User: The site on this bacterial YlxP-like protein pairs a largely polar, acidic helix with strands offering greasy side chains and backbone groups. How can a nanobody satisfy both?

Target: MKNNTCIIGSLVFEIEIPDAFSLKEKRRVLNSLKTKIKNKFNVSISEIGEKDIWNRSVLAVVTVSDSRNFVDEILQKVVNFFENFAYINILSIREEIL

Starting nanobody: EVQLVESGGGLVQPGGSLRLSCTTSTSILSIVLVGWYRQAPGKQRELVASITGGGKIGYADSMKGRFTISRDNARNTVFLEMNNLTTEDTAVYYCNAIKRLPSGGLGNYWGQGTQVTVSS

In silico complex, binder last:
């Protein structure tokens, strides 16, 4: 049986959305972020916490590849994207690679 | 490896102020995120404030207006100014850094902490 390399990388972001004053405004910001991330990178993204808080969110981003270097590169590009996305502030980042 | 050294903790009266410092062994501009956390006795460690390498700042909701994070890039130092302190602010305050590794991925580094005690 051949060994198949499977590298799974994940990021969990805690973020602030300082100009959101309703869940509707928050969802508008998050949908824009999610759409742009999915269009630029081969990743899955989901809100996994603080769903009922207007100005907060916990977002998970996951990617998979047969290449550790490709996973690392994608995750670093995702971090850069979050750093430069205008409507959010990053509070914390956690990375895991499996 | 990034080494983090916190300082500036101590004993202070209620209503007082302290400024904590976190000095990093590498350039703050090369660090993705520097965060201040605190842990009171019997409680979980909690985020206070954070600042990205690009200077973007976030605060935990409960900390807005009383605490200010800032940095001095030339001295590789991140500060936490704490004002109008109460006994509920008594905790060990930790500095955390997230840094891109040359080998790929992110490194996660913690200082040993500095004690802040607010007591009359």
């Amino acid at each position: 049986m051949k060994n198949n390399t499977c590298i799974i990388g994940s990021l969990v972001f805690e973020i602030e959305i300082p100009d959101a004053f309703s869940l509707k405004e928050k969802r508008r910001v998050l949908n824009s972020l999610k759409t742009k991330i999915k269009n630029k990178f081969n990743v899955s993204i989901s809100e996994i916490g603080e769903k009922d808080i207007w100005n907060r969110s916990v977002l998970a981003v996951v990617t998979v590849s047969d290449s550790r270097n490709f996973v690392d590169e994608i995750l670093q590009k995702v971090v850069n994207f979050f750093e430069n996305f205008a409507y959010i502030n990053i509070l914390s980042i956690r990375e895991e690679i499996l | 490896e990034v080494q983090l050294v916190e300082s500036g903790g101590g004993l202070v009266q209620p209503g007082g102020s302290l400024r904590l410092s976190c000095t990093t062994s590498t350039s703050i501009l090369s660090i993705v995120l520097v965060g201040w956390y605190r842990q009171a006795p019997g409680k979980q460690r909690e985020l206070v404030a954070s600042i990205t390498g690009g200077g973007k700042i976030g605060y935990a909701d409960s900390m807005k207006g009383r605490f200010t994070i800032s940095r001095d890039n030339a001295r590789n130092t991140v500060f936490l100014e704490m004002n109008n302190l109460t006994t509920e602010d008594t905790a060990v305050y930790y500095c955390n850094a997230i840094k891109r590794l040359p080998s790929g991925g992110l490194g996660n580094y913690w200082g040993q902490g500095t004690q802040v005690t607010v007591s009359s």

Expert: It has to cover hydrophobic surface while giving buried polar groups partners. All structures and binding outcomes here are computed, not measured. Numbering runs sequentially along each chain, without an antibody scheme.

User: What about G105Y+L106H in the binder's CDR3? Gly105 grazes the target, while Leu106 packs against target Glu95 and hydrogen-bonds to it through its backbone.

Expert: This mutant is expected to reduce affinity sharply. No reliable pose emerges, and neither substitution can be blamed alone.

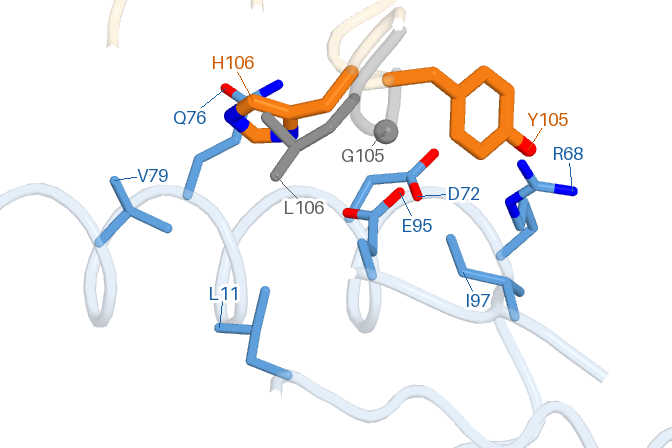
G105Y+L106H overlaid on the earlier pose near target Asp72 and Glu95, with old side chains gray, new ones orange and target residues blue. Only one of the repeated predictions is pictured each time, with dashes for its possible hydrogen bonds; a bond that most other predictions lack is treated as absent in the text.

User: And Y59R+L106P? Besides changing Leu106, it replaces Tyr59, whose backbone bonds to target Arg56.

Expert: The pair is predicted to be harmful. Both backbone bonds disappear, perhaps partly because proline lacks an amide hydrogen.

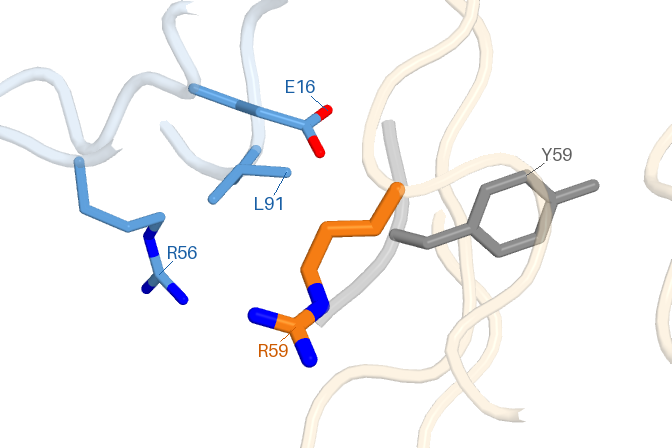
Y59R beside target Glu16, Arg56 and Leu91.

User: What if L106E alone replaces the leucine against target Glu95?

Expert: Affinity is expected to fall. Glu106 gains a salt bridge to target Arg94, but binder Arg100 loses its bonds to target Asn80 and Glu83, which may outweigh that gain.

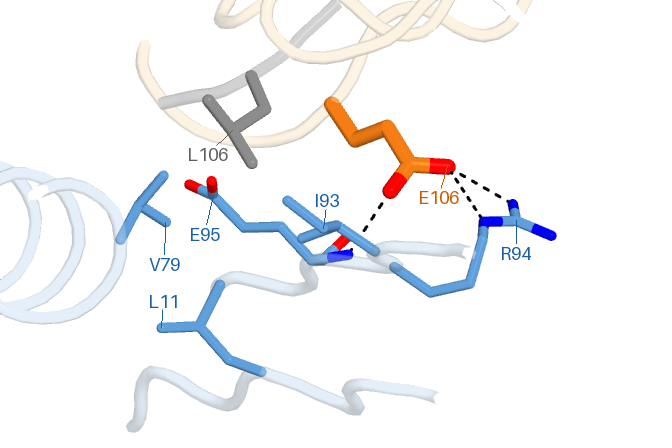
L106E beside target Arg94 and Glu95.

User: In CDR2, Gly58 lightly touches target Glu16 and Asn89 through Leu91. How does G58N fare?

Expert: It is predicted to be very harmful. The placement becomes uncertain, suggesting little room for a side chain here.

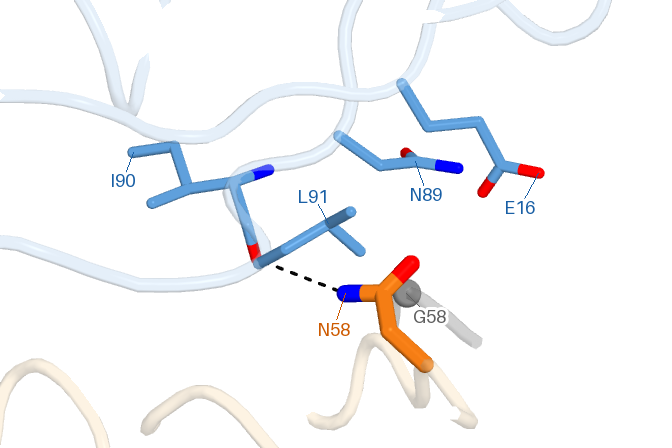
G58N near target Glu16, Asn89 and Leu91.

User: Binder Ser50 bonds to the backbone of target Ile90 and Leu91. What about changing it along with Leu106, in S50D+L106R?

Expert: This is expected to reduce affinity, and no dependable pose results. Aspartate may be unable to replace serine as a hydrogen-bond donor, though its effect is not isolated.

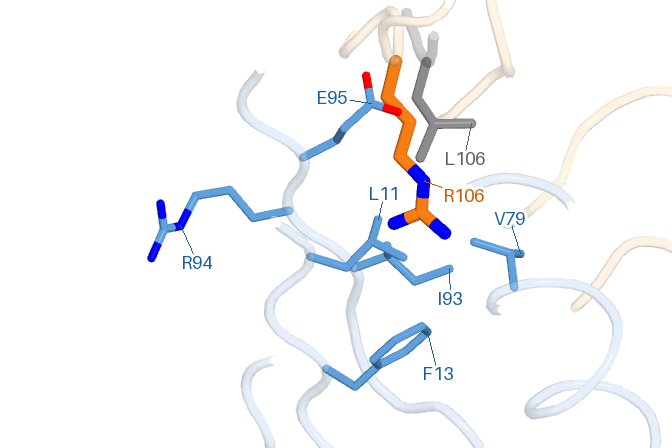
L106R overlaid on the earlier pose near target Val79 and Glu95.

User: And V32A+G105R? Val32 brushes target Val79 and Glu83, and Gly105 brushes target Asp72 and Gln76.

Expert: The mutant is predicted to be harmful. Arg105 reaches target Ile97 but approaches the target's positive Arg68. Repulsion or the smaller Ala32 could be responsible.

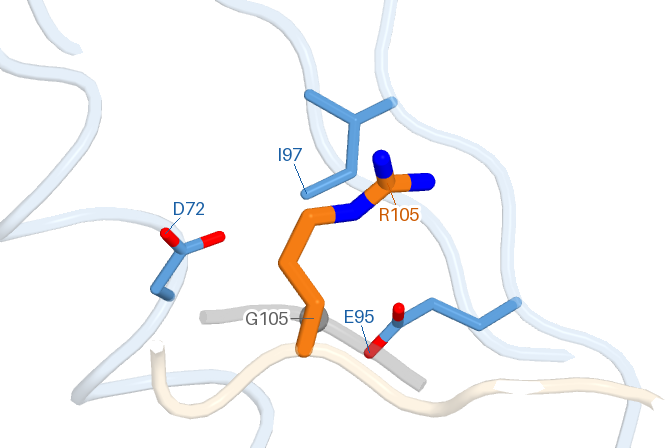
G105R near target Asp72, Glu95 and Ile97.

User: What of T52F+G104D? Thr52 skims target Glu83, and Gly104 skims target Arg68, Asp72 and Gln76.

Expert: A large loss of affinity is expected. Without a trustworthy pose, phenylalanine's bulk and an acid near Asp72 are only possible causes.

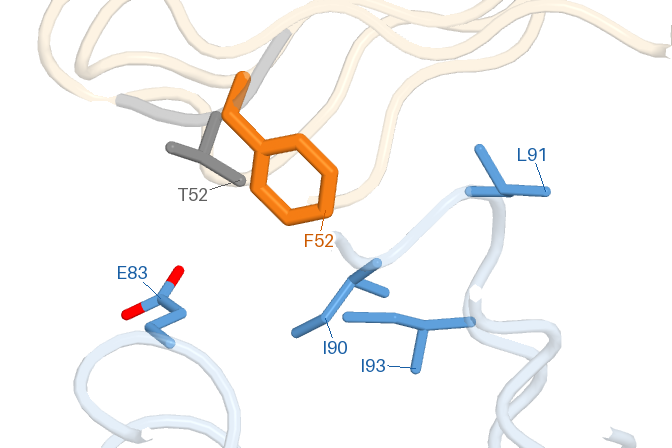
T52F near target Glu83 and Ile90.

User: How about G58D, at the glycine beside target Glu16 and Leu91?

Expert: It is predicted to be very harmful, leaving no settled pose. Neutral asparagine fares similarly, so crowding or backbone geometry seems likelier than charge.

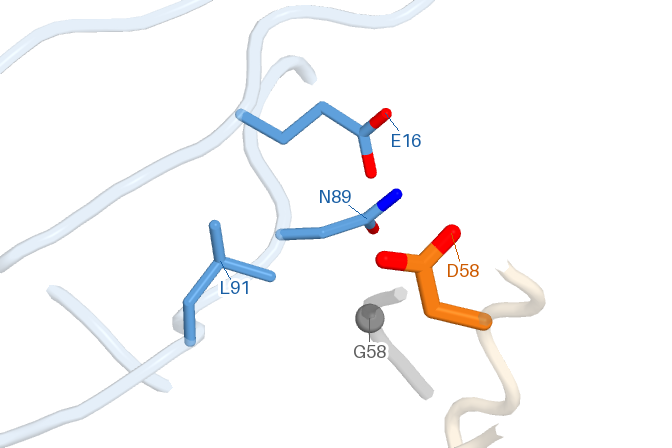
G58D near target Glu16, Asn89 and Leu91.

User: And S50G+L106Y, at the residues bonding to target Ile90, Leu91 and Glu95?

Expert: This is expected to reduce affinity greatly. The complex cannot be placed reliably, possibly because serine's hydroxyl is gone or tyrosine fits poorly.

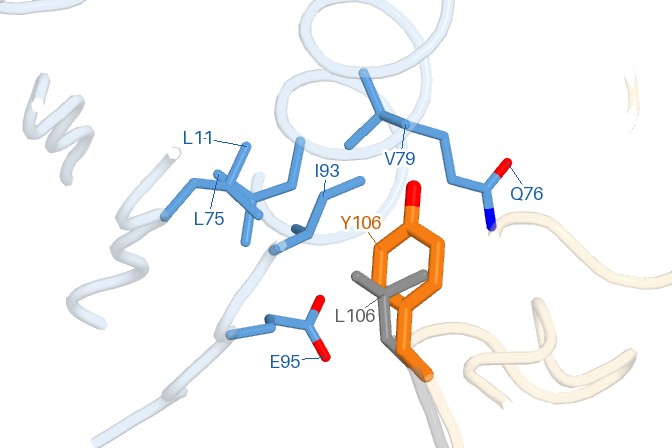
L106Y near target Gln76, Val79 and Glu95.

User: S50M+K56F changes that serine and Lys56, which bonds to the backbone of target Glu83, Phe85 and Ile88. What happens?

Expert: The pair is predicted to be severely harmful. No clear pose forms, perhaps because neither new side chain can donate those hydrogen bonds.

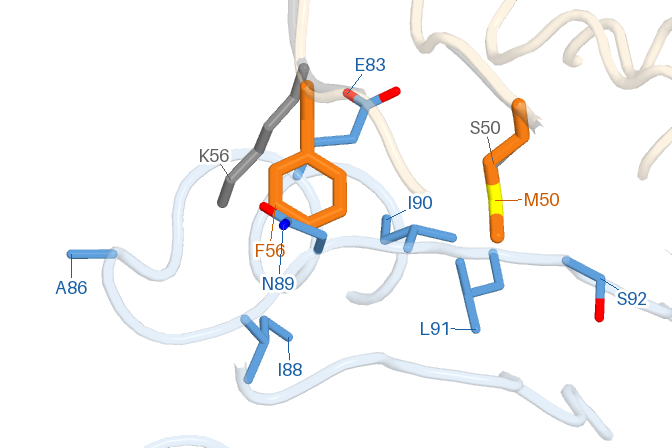
S50M+K56F overlaid on the earlier pose near target Glu83, Ile88 and Leu91.

User: What about I57T+R100A? Ile57's backbone bonds to target Asn89. Arg100 rests on target Gln76, bonds to Asn80 and forms a salt bridge with Glu83.

Expert: This is expected to enhance affinity and replaces the start as the running best. Ala100 keeps only the Gln76 contact, while the backbones of binder Leu101 and Gly105 gain bonds to Gln76. A smaller residue may let CDR3 settle against the helix, although Thr57, which loses its backbone bond, could also contribute.

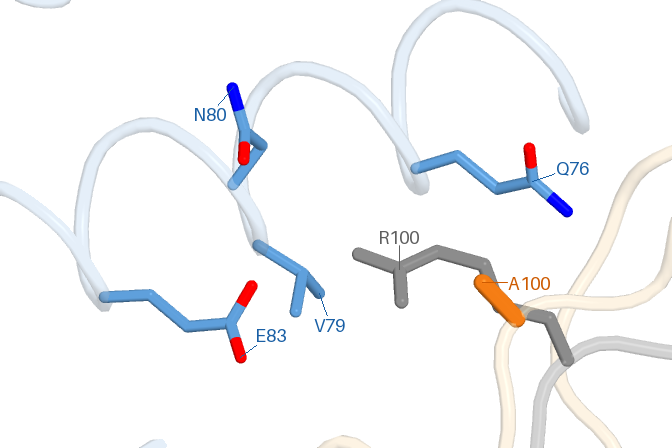
R100A beside target Gln76, Asn80 and Glu83.

User: From there, what does L101K+G105A do? Both old residues bond to target Gln76.

Expert: It is predicted to be harmful. Both bonds vanish and binder Leu106 leaves target Val79, suggesting that the loop shifts.

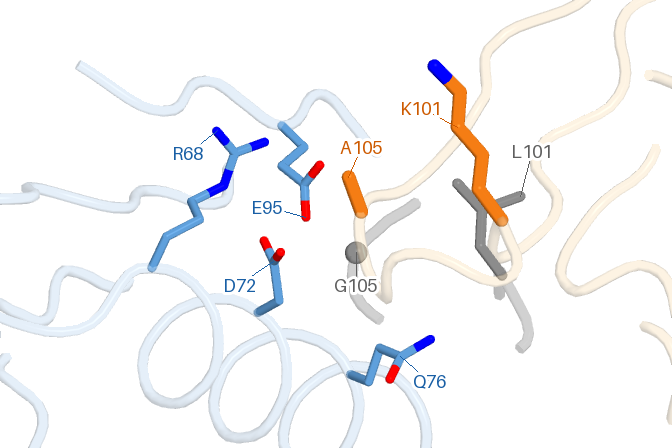
L101K+G105A near target Asp72 and Gln76.

User: And T57I+L101N? Thr57 grazes target Glu16 and Asn89, while Leu101 holds target Gln76.

Expert: Lower affinity is expected. Ile57 regains the Asn89 bond and Asn101 keeps the Gln76 bond, but binder Val32 and Leu106 lose packing against target Glu83 and Val79, respectively. That packing may matter more.

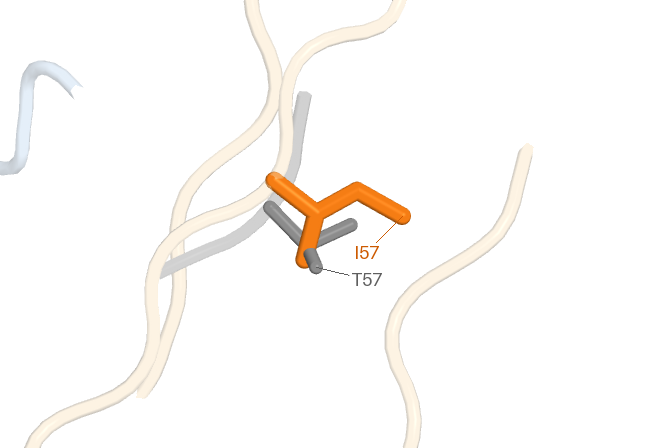
T57I, with no target residue close enough to draw.

User: What does G58F+G104H do? Gly58 lightly touches target Glu16 and Leu91, and Gly104 brushes target Asp72 and Gln76.

Expert: It is expected to reduce affinity greatly, with no reliable pose. His104 may contribute, but the result matches asparagine and aspartate at position 58, again suggesting that this spot needs glycine.

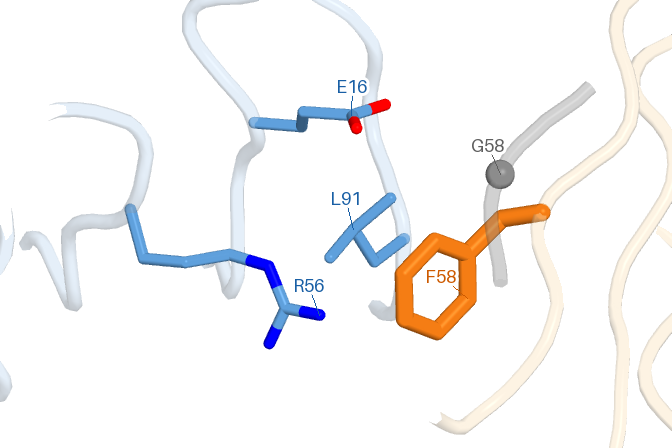
G58F near target Glu16, Arg56 and Leu91.

User: What about K56V+L101T? Lys56 now only loosely touches the target around Glu83 and Asn89, while Leu101's backbone bonds to target Gln76.

Expert: The mutant is predicted to be very harmful. Val56 packs against Asn89, but Thr101 loses the Gln76 bond. That loss or the missing positive charge may explain it.

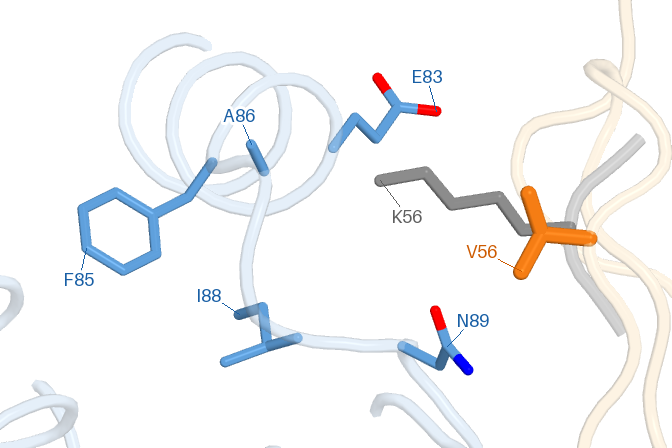
K56V near target Glu83, Ile88 and Asn89.

User: How does L33I+T52V fare? Leu33 in CDR1 lies against target Ile90, Ser92 and Ile93, while Thr52 now skims Ile90.

Expert: It is predicted to be helpful and becomes the running best. Ile33 covers target Ile90, Leu91 and Ile93, and Val52 remains marginal. Binder Gly105 gains a backbone bond to target Asp72, though binder Ser50 loses its Ile90 bond. Isoleucine's shape may suit this greasy strand, but neither substitution is isolated.

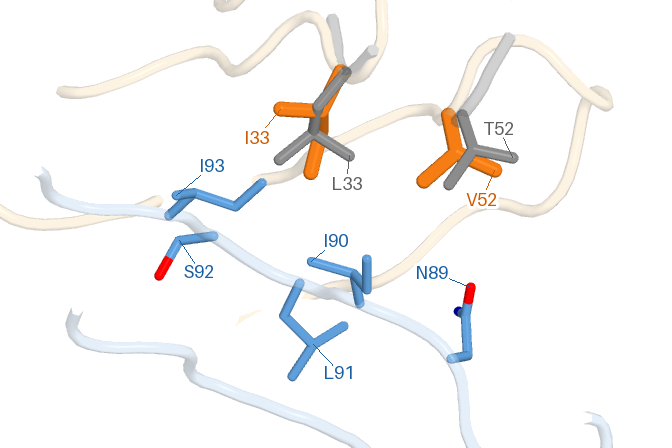
L33I+T52V beside target Ile90, Leu91 and Ile93.

User: And G105K? Gly105 now bonds through its backbone to target Asp72 and Gln76.

Expert: This substitution is expected to enhance affinity and is carried forward. Lys105 packs against Asp72 and keeps the Gln76 bond, while binder Gly104 adds another. A flexible, positive side chain plausibly suits the acidic helix in this loop arrangement; the earlier arginine comes with V32A and a different background.

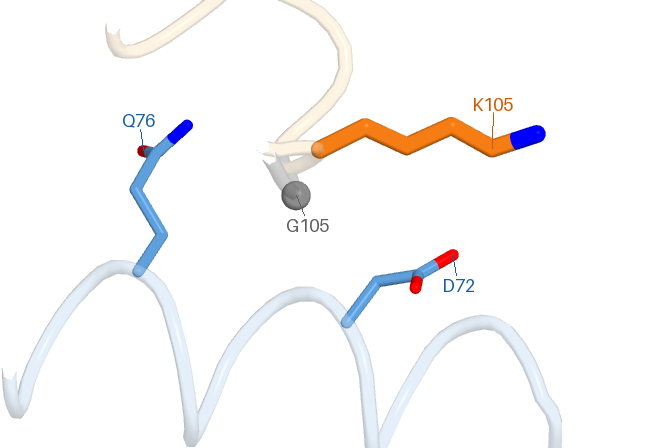
G105K beside target Asp72 and Gln76.

User: What about S50Y+K105S? Ser50 bonds to target Leu91's backbone, and Lys105 contacts target Asp72 and Gln76.

Expert: Affinity is expected to drop steeply, and no credible pose remains. Tyrosine may crowd the strand, while serine may forfeit lysine's packing.

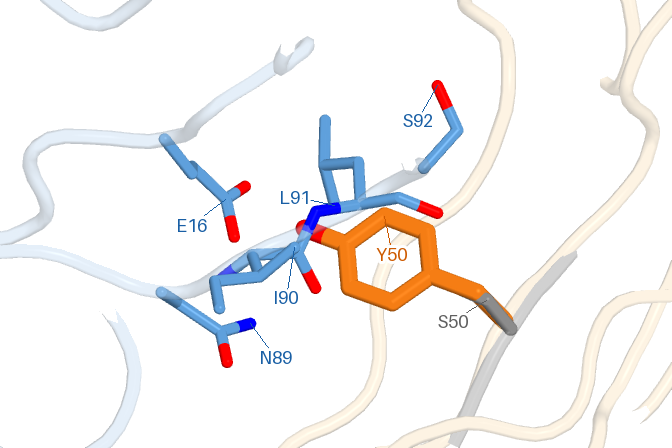
S50Y overlaid on the earlier pose near target Ile90 and Leu91.

User: And K56R, where Lys56 now rests against target Asn89?

Expert: It is predicted to be harmful. Arg56 also rests against Asn89, so the contacts do not explain the difference.

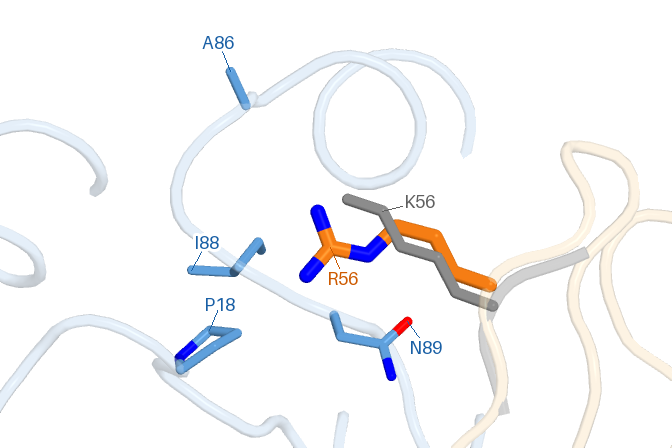
K56R near target Ala86, Ile88 and Asn89.

User: Which design comes out best overall?

Expert: The mutant L33I+T52V+I57T+R100A+G105K, which has a confidently modelled interface and is expected to enhance affinity greatly over the start.

Its sequence: EVQLVESGGGLVQPGGSLRLSCTTSTSILSIVIVGWYRQAPGKQRELVASIVGGGKTGYADSMKGRFTISRDNARNTVFLEMNNLTTEDTAVYYCNAIKALPSGKLGNYWGQGTQVTVSS

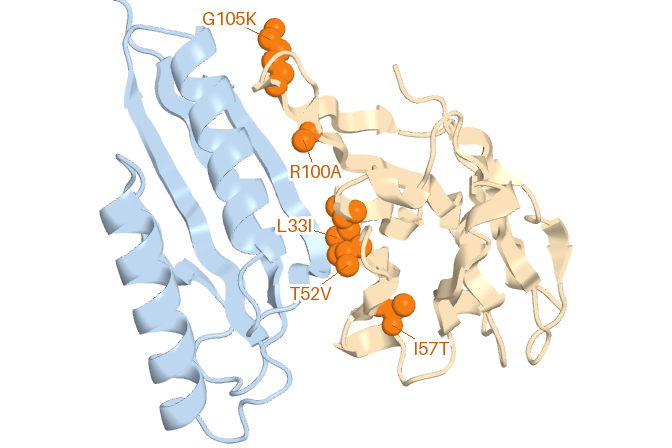
The final complex, with the target pale blue, the binder pale orange and side chains differing from the start as orange spheres.

User: What does this target want from a binder?

Expert: The predictions favor aliphatic side chains on the target's Ile90, Leu91 and Ile93, supplied by binder Ile33 and Leu47. Beside them, they favor a small hydrogen-bond donor at binder position 50, lysine at 56 and glycine at 58. Binder Thr57 bonds through its backbone to target Asn89 in the final model, while binder Tyr59 and Asp61 hold target Arg56.

Along the helix, they favor a small residue at binder position 100, with the backbones of 101, 104 and 105 bonding to target Gln76. Binder Lys105 meets target Asp72, and binder Val32 and Leu106 cover target Val79.

They disfavor side chains at binder position 58, arginine at 56 and glutamate at 106. Every mutant replacing binder Ser50 or Leu101 is also predicted to be harmful, though each carries a second substitution.